The target was the transcriptional repressor NrdR from Methylibium petroleiphilum.

Target sequence: MRCPFCGHEDTQVAETRESDEGDVIRRRRRCPSCDKRFTTYERAELAMPAIVKKDGSRSEFDRSKIRASMMLALRKRPVSIDQVEAALGRIEEKMLATAANEVPSAKIGEMVMRELKKLDKVAYVRFASVYRSFEGVDEFSRLIKDI

Starting minibinder: KLSKKEILKEFLEQFKEIKKAFKKLIDDDDDDDDEDVKEYMRQYNLLQFLAKEMKKNGIEDYKEFFKIFIKGLFDLDFDEAEEEIEELIKKLLQ

Backbone model:
Amino acid sequence: MRCPFCGHEDTQVAETRESDEGDVIRRRRRCPSCDKRFTTYERAELAMPAIVKKDGSRSEFDRSKIRASMMLALRKRPVSIDQVEAALGRIEEKMLATAANEVPSAKIGEMVMRELKKLDKVAYVRFASVYRSFEGVDEFSRLIKDI
Amino acid sequence: KLSKKEILKEFLEQFKEIKKAFKKLIDDDDDDDDEDVKEYMRQYNLLQFLAKEMKKNGIEDYKEFFKIFIKGLFDLDFDEAEEEIEELIKKLLQ
């Protein structure tokens, strides 16, 4: 791999570590020419379906936006971060199992509501109350942040 | 066909009904969780209908009423939210 500092083409791996989740390989590299060190990350590139809103606009699937919306719905509720991460994993699995290149944003909202109902009934009604008034996970997050 | 005063009074009464439904939902009666959720959602649909009636009748304050309701839902404090709703209605009817 080329050194980002001096352009030497043969940087050397000094250390390799796998992330706690096993999905990222972290490598510490050293350039033998300029003696500088840097870190690289390797992860699978997965083609998630695009998200399509009612107005036809498109956006990329954004795991962190969904997590933030779930965490807002779970505010003051006795649900661990590990439970939320497991629920996100299940949503991602359903997205990957779809045969379509596109998924309606309403479908994402339904997946989130089904997971919240399993986690906490109060979080479910919070999300359902706001989601019925506004479409999409982004609308939910924006409304709650204004509170 | 309802007057401004009537719409606002009906909204407060419906708010009290959804507050009762929410208290039952949160009281952790495990056997009827699905039914408690359905009852909450039924009461929420009626509250939302009244907010839409406010909009139709030019009562732009429906947005503020909705914000107060959502704050109570996320703070788990509908008693304070009810007081805020009563204060806002009092202002609007002066």
């Amino acid at each position: 791999m080329r050194c980002p500092f001096c352009g030497h083409e043969d940087t050397q791996v000094a250390e390799t570590r796998e992330s706690d989740e096993g999905d990222v390989i972290r490598r510490r590299r050293r350039c033998p020419s300029c003696d500088k060190r840097f870190t690289t990350y390797e992860r699978a590139e997965l083609a998630m379906p695009a998200i399509v809103k009612k107005d036809g606009s498109r956006s990329e699937f954004d795991r962190s936006k969904i997590r933030a919306s779930m965490m807002l719905a779970l505010r003051k509720r006795p649900v661990s971060i590990d439970q939320v991460e497991a629920a996100l994993g299940r949503i991602e699995e359903k997205m990957l199992a779809t045969a379509a290149n596109e998924v309606p944003s309403a479908k994402i909202g339904e997946m989130v509501m089904r997971e919240l109902k399993k986690l906490d009934k109060v979080a479910y009604v919070r999300f359902a109350s706001v989601y019925r008034s506004f479409e999409g996970v982004d609308e939910f997050s924006r409304l709650i942040k204004d509170i | 066909k309802l007057s401004k005063k009537e719409i606002l009074k009906e909204f407060l009464e419906q708010f009290k009904e959804i507050k009762k439904a929410f208290k039952k939902l949160i009281d952790d009666d495990d056997d009827d969780d699905d039914e408690d959720v359905k009852e909450y959602m039924r009461q929420y649909n009626l509250l939302q209908f009244l907010a839409k009636e406010m909009k139709k009748n030019g009562i732009e304050d429906y947005k503020e009423f909705f914000k107060i309701f959502i704050k109570g839902l996320f703070d788990l404090d509908f008693d304070e939210a009810e007081e805020e709703i009563e204060e806002l209605i009092k202002k609007l009817l002066q």

All structures and outcomes here came from computation, not from laboratory measurement.

## Candidate 1: Positions 22, 66 and 73

The binder received Phe22Val, Phe66Leu and Leu73Val, and predicted binding was severely impaired. In the starting design, Phe22 had rested on target Val122, Phe66 had grazed target Ser133, Phe134 and Leu143, and Leu73 had packed against target Arg126 while hydrogen bonding to it through the backbone. The variant could not be placed reliably on the target. Each replacement shrank a hydrophobic side chain, but their effects could not be separated. The starting design remained the current lead.

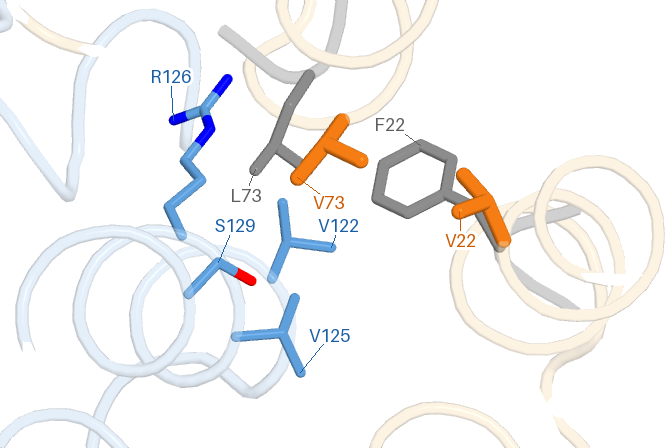
Leu73Val and Phe22Val are overlaid on the earlier pose, with old side chains gray, new ones orange, and target Val122, Val125, Arg126 and Ser129 blue. In every panel, a dashed line is a polar contact in that particular model; the text goes by what most predictions agree on, which may be fewer bonds.

## Candidate 2: Position 33

All told, the Asp33Ser variant was predicted to bind no differently. Asp33, in the loop after the binder's first helix, had formed a salt bridge with target Lys121. Serine still packed against the lysine but gave up the charge pairing, which therefore seemed dispensable. The replacement was not kept.

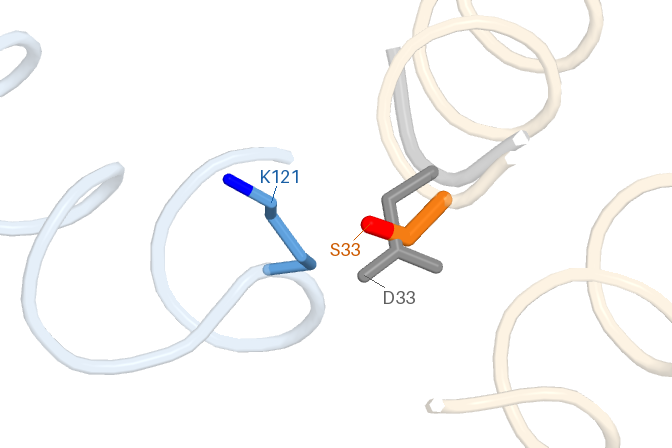
Asp33Ser is shown beside target Lys121.

## Candidate 3: Positions 44, 70 and 73

With Tyr44Asn, Ile70Phe and Leu73Trp, predicted affinity worsened greatly. Tyr44, in the second helix, had hydrogen bonded to target Ser133 and the backbone of Ser129, while Ile70, in the third, had packed on target Val130 and Ile147. No dependable binding arrangement emerged. Asparagine may have been too short, or the new rings too bulky, but no single cause was isolated and the lead was unchanged.

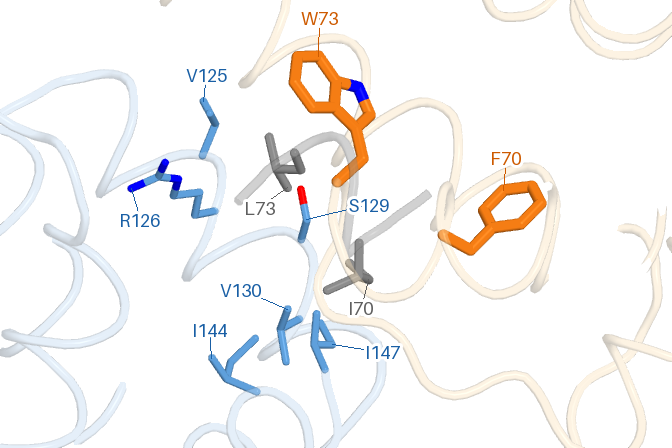
Leu73Trp and Ile70Phe are overlaid on the earlier pose near target Arg126, Val130 and Ile147.

## Candidate 4: Position 33

Given Asp33Leu, modelled binding stayed level. The salt bridge disappeared, and leucine only brushed target Lys121. Since a small polar residue and a hydrophobic one were both tolerated, this loop position apparently contributed little. Asp33 was retained.

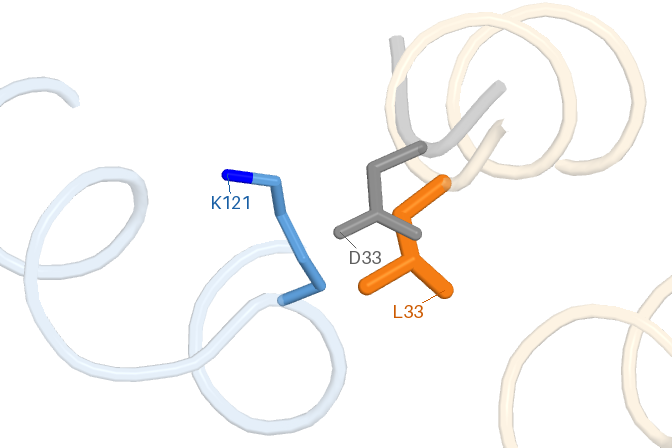
Asp33Leu is shown beside target Lys121.

## Candidate 5: Positions 66, 70 and 74

By the model's reckoning, the variant with Phe66Met, Ile70Ala and Phe74Val was a weaker binder than the current lead. All three sat in the third helix. Met66 made no lasting contact, and Ala70 lost target Ile147 and scarcely reached Val130. Val74 kept the backbone hydrogen bond to target Arg126 and the contact with Ile144, but lost the ring's packing on Arg126 and Phe140. Thinner hydrophobic coverage probably explained the decline, and the set was discarded.

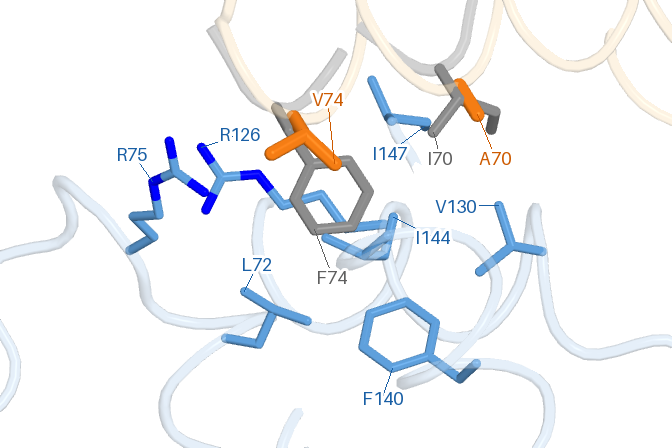
Phe74Val and Ile70Ala are shown near target Arg126, Val130, Phe140, Ile144 and Ile147.

## Candidate 6: Position 51

The binder received Ala51Leu, and predicted binding was enhanced. Neither residue at this second-helix position touched the target consistently. Elsewhere, binder Phe66 settled against target Ser133, while binder Tyr44 lost its hydrogen bond to that serine. These contacts did not explain the gain, although leucine may have steadied the binder's own helices. This variant became the current lead.

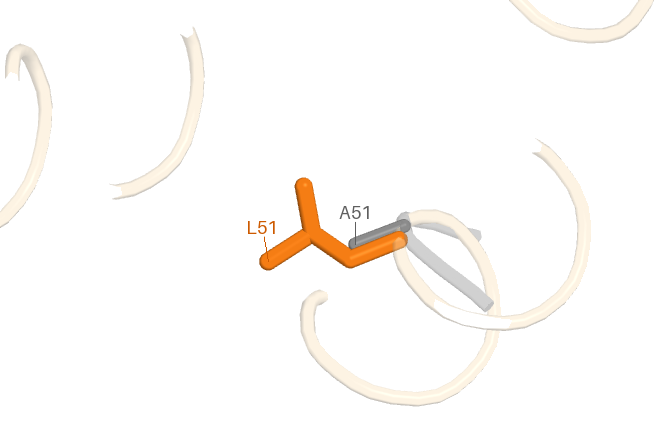
Ala51Leu is shown with no target residue near enough to draw.

## Candidate 7: Position 70

All told, the Ile70Asp variant was predicted to bind far more weakly. Isoleucine had packed on target Val130 and Ile147, whereas aspartate hardly met Val130, and binder Lys71 also lost Ile147. A carboxylate is costly to strip of water, and these nonpolar neighbors probably offered nothing in return. Ile70 stayed.

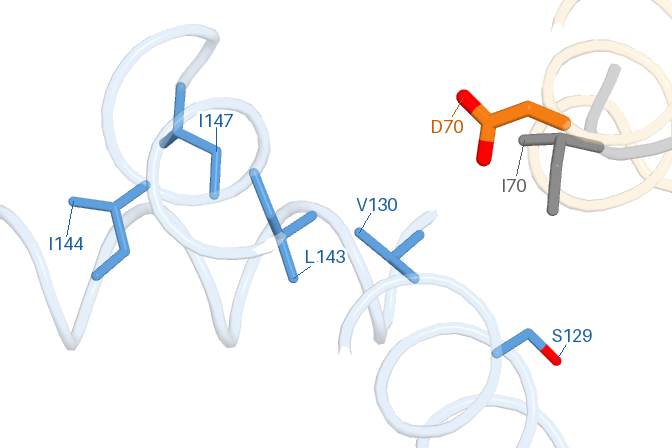
Ile70Asp is shown near target Val130, Leu143, Ile144 and Ile147.

## Candidate 8: Position 40

With Tyr40Phe, predicted affinity was maintained. The ring, in the second helix, still lay on target Val125, but removing the hydroxyl ended a hydrogen bond to target Ser129. Binder Met41 gained contact with Val125. The hydroxyl seemed to matter little in this background, and the replacement was not adopted.

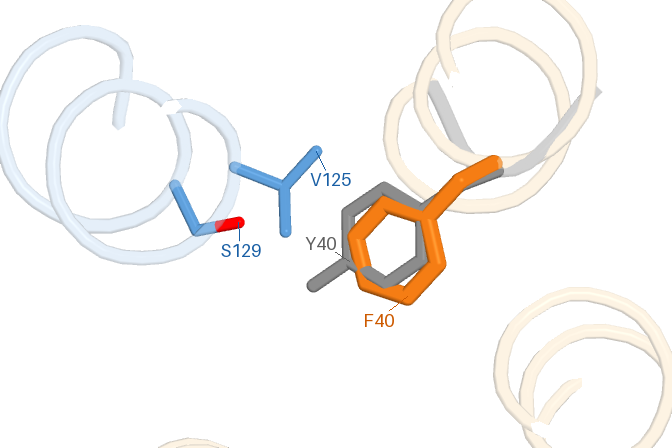
Tyr40Phe is shown with target Val125 and Ser129.

## Candidate 9: Position 29

Given Asp29Gln, modelled binding held steady. The loop aspartate had made no persistent contact, and the longer, neutral glutamine only skimmed target Arg77 and Lys121. A salt bridge appeared between binder Asp34 and target Lys117, and the first helix gained some packing, without net benefit. The lead stood.

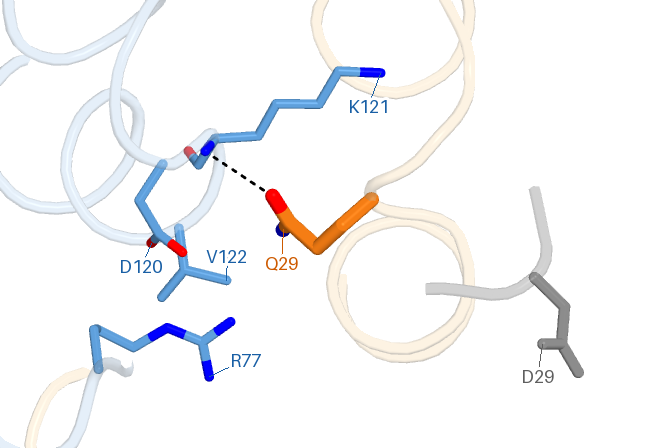
Asp29Gln is shown near target Arg77 and Lys121, with the old binder overlaid on the new pose.

## Candidate 10: Positions 26, 29 and 66

By the model's reckoning, the variant with Ile26Tyr, Asp29Gln and Phe66Tyr was a stronger binder than the current lead. At position 26, in the first helix, isoleucine's contact with target Val122 gave way to tyrosine's with Arg77. Gln29 hydrogen bonded to the backbone of target Lys121. Phe66 had packed on target Ser133 and Leu143; Tyr66 packed on Ser133 and Gly136 and hydrogen bonded to Ser133 and Ser141. Binder Phe22 and Leu25 gained packing, while Ile70 lost target Ile147.

A hydroxyl among serines was a plausible advantage, but neither tyrosine was tested alone, and Asp29Gln by itself had been neutral. The credit belonged to the set, which joined Leu51 in the new lead.

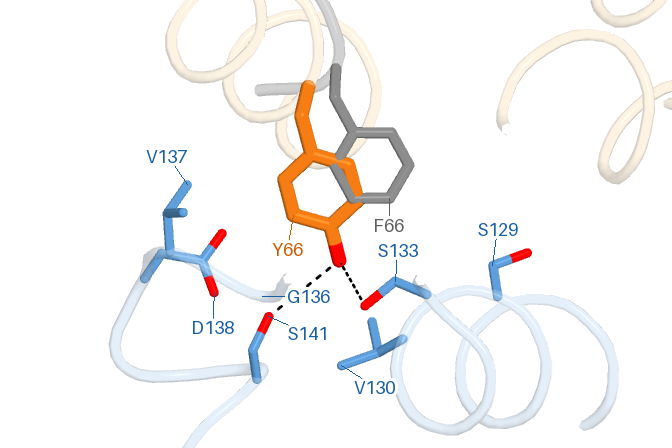
Phe66Tyr is shown near target Ser133, Gly136 and Ser141.

## Candidate 11: Position 73

The binder received Leu73Trp, and predicted binding was greatly impaired. Leucine's packing and backbone hydrogen bond with target Arg126 were reduced to a glancing touch. The bulky indole probably could not fit while the backbone stayed close enough to bond. This replacement may also have contributed to the decline of candidate 3. Leu73 was kept.

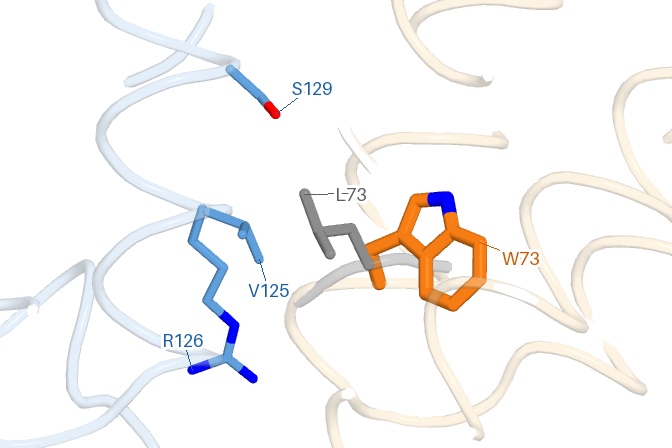
Leu73Trp is shown with target Val125, Arg126 and Ser129.

## Candidate 12: Position 40

All told, the Tyr40Phe variant of the current lead was predicted to bind more weakly. As in candidate 8, the ring stayed on target Val125 and the hydrogen bond to Ser129 vanished. This time, binder Phe22 also lost Val125, and binder Gln48 and Lys52 lost their contacts with target Phe134. The hydroxyl's value apparently depended on the surrounding interface, so a neutral result in one design did not transfer to another. Tyr40 remained.

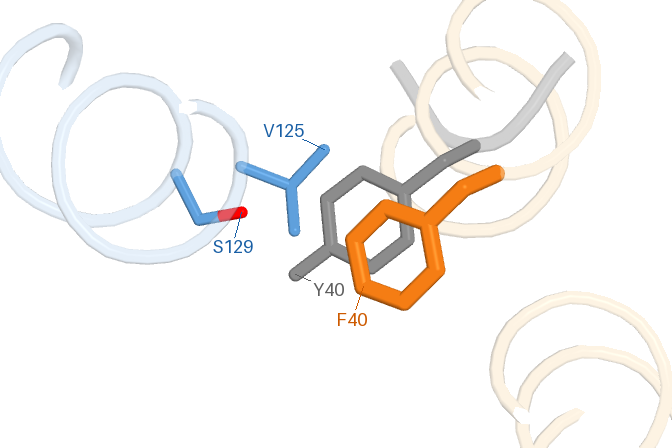
Tyr40Phe is shown beside target Val125 and Ser129.

## Candidate 13: Position 63

With Lys63Arg, predicted affinity was essentially unchanged. Arginine preserved this third-helix position's packing on target Val137 and added a salt bridge to Glu135. Water competes for exposed charges, which may explain why the pairing brought no benefit. The replacement was not carried forward.

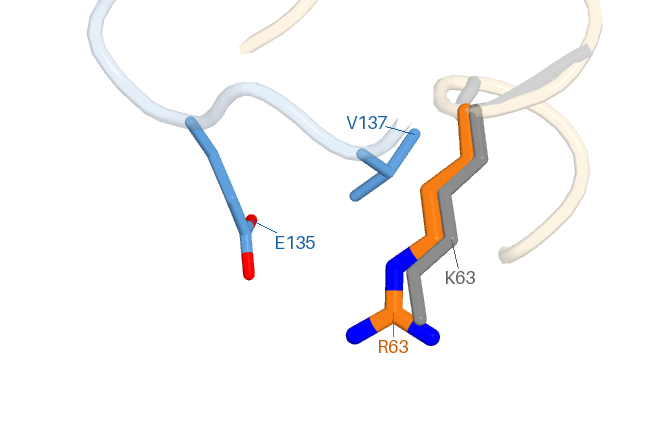
Lys63Arg is shown with target Glu135 and Val137.

## Candidate 14: Position 62

Given Tyr62Ala, modelled binding dropped. The third-helix tyrosine had packed on target Phe134 and Glu135 and hydrogen bonded to the glutamate; alanine reached neither. Binder Gln48 and Lys52 also lost hold of Phe134, suggesting that the tyrosine helped seat this target loop against the binder. Tyr62 was retained.

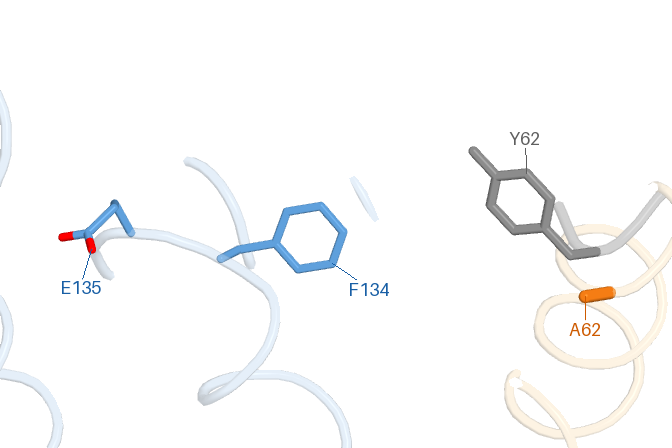
Tyr62Ala is shown with target Phe134 and Glu135.

## Candidate 15: Position 37

By the model's reckoning, the Val37Ile variant was about as good a binder as the current lead. Valine, in the second helix, had packed on target Lys121 and Tyr124, and isoleucine extended this to Lys117 and Val125. The site evidently had room for the extra carbon without rewarding it, so Val37 stayed.

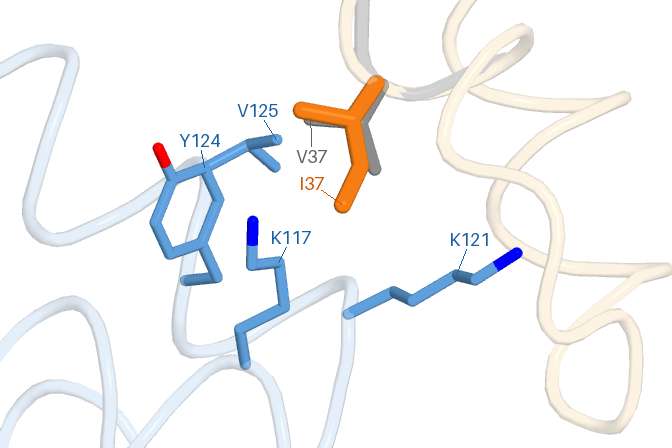
Val37Ile is shown with target Lys117, Lys121, Tyr124 and Val125.

## Candidate 16: Positions 45, 63 and 74

The binder received Asn45Ala, Lys63Arg and Phe74Asn, and predicted binding was impaired. Position 45, in the second helix, made no stable contact before or after. Arg63 paired with target Glu135 but left Val137. Asn74 made backbone hydrogen bonds to target Arg75 and Arg126 and touched Phe140, yet lost phenylalanine's packing on Leu72, Arg126 and Val130. Because Lys63Arg alone had been neutral, losing the ring was the likeliest cause, though it was not isolated. The set was discarded.

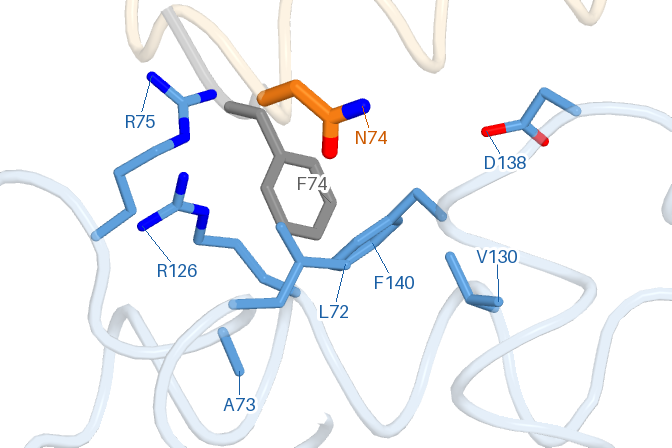
Phe74Asn is shown near target Leu72, Arg75, Arg126, Val130 and Phe140.

## The resulting design

Candidate 10 was the best overall, carrying Ile26Tyr, Asp29Gln, Ala51Leu and Phe66Tyr. It was predicted to bind far better than the starting design, through a confidently modelled interface in which Leu51 now packed on target Phe134.

Final sequence: KLSKKEILKEFLEQFKEIKKAFKKLYDDQDDDDDEDVKEYMRQYNLLQFLLKEMKKNGIEDYKEFYKIFIKGLFDLDFDEAEEEIEELIKKLLQ

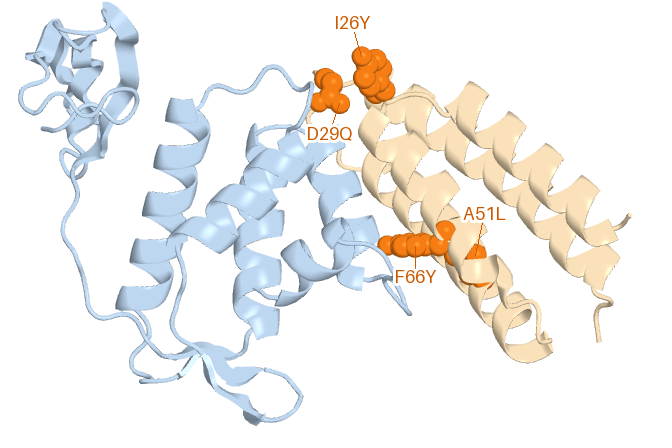
The final complex is shown with the target pale blue, the binder pale orange and the replaced side chains as orange spheres.

## What the predictions favored

The predictions favored hydrophobic side chains along the target helix running from Lys121 to Val130. Binder Phe22 and Leu25 covered target Val122 and Val125, and either valine or isoleucine served at binder position 37. Leu73 and Phe74 lay against target Arg126 and hydrogen bonded to it through their backbones. Single replacements supported leucine at 73 and isoleucine at 70, although Ile70 lost some contact in the final design; the case for phenylalanine at 74 rested on combined changes.

Tyrosine suited places where a ring could pack and a hydroxyl find a partner: binder positions 40 and 44 at target Ser129, 62 at Phe134 and Glu135, and 66 at Ser133 and Ser141. Leucine was preferred to alanine at 51, while Tyr26, Gln29 and Tyr66 were favored as a group. Salt bridges from binder positions 33 and 63 made little predicted difference. The predictions argued against aspartate at 70, tryptophan at 73, alanine at 62, removal of the Tyr40 hydroxyl in the final design and, less certainly, a small or polar residue at 74.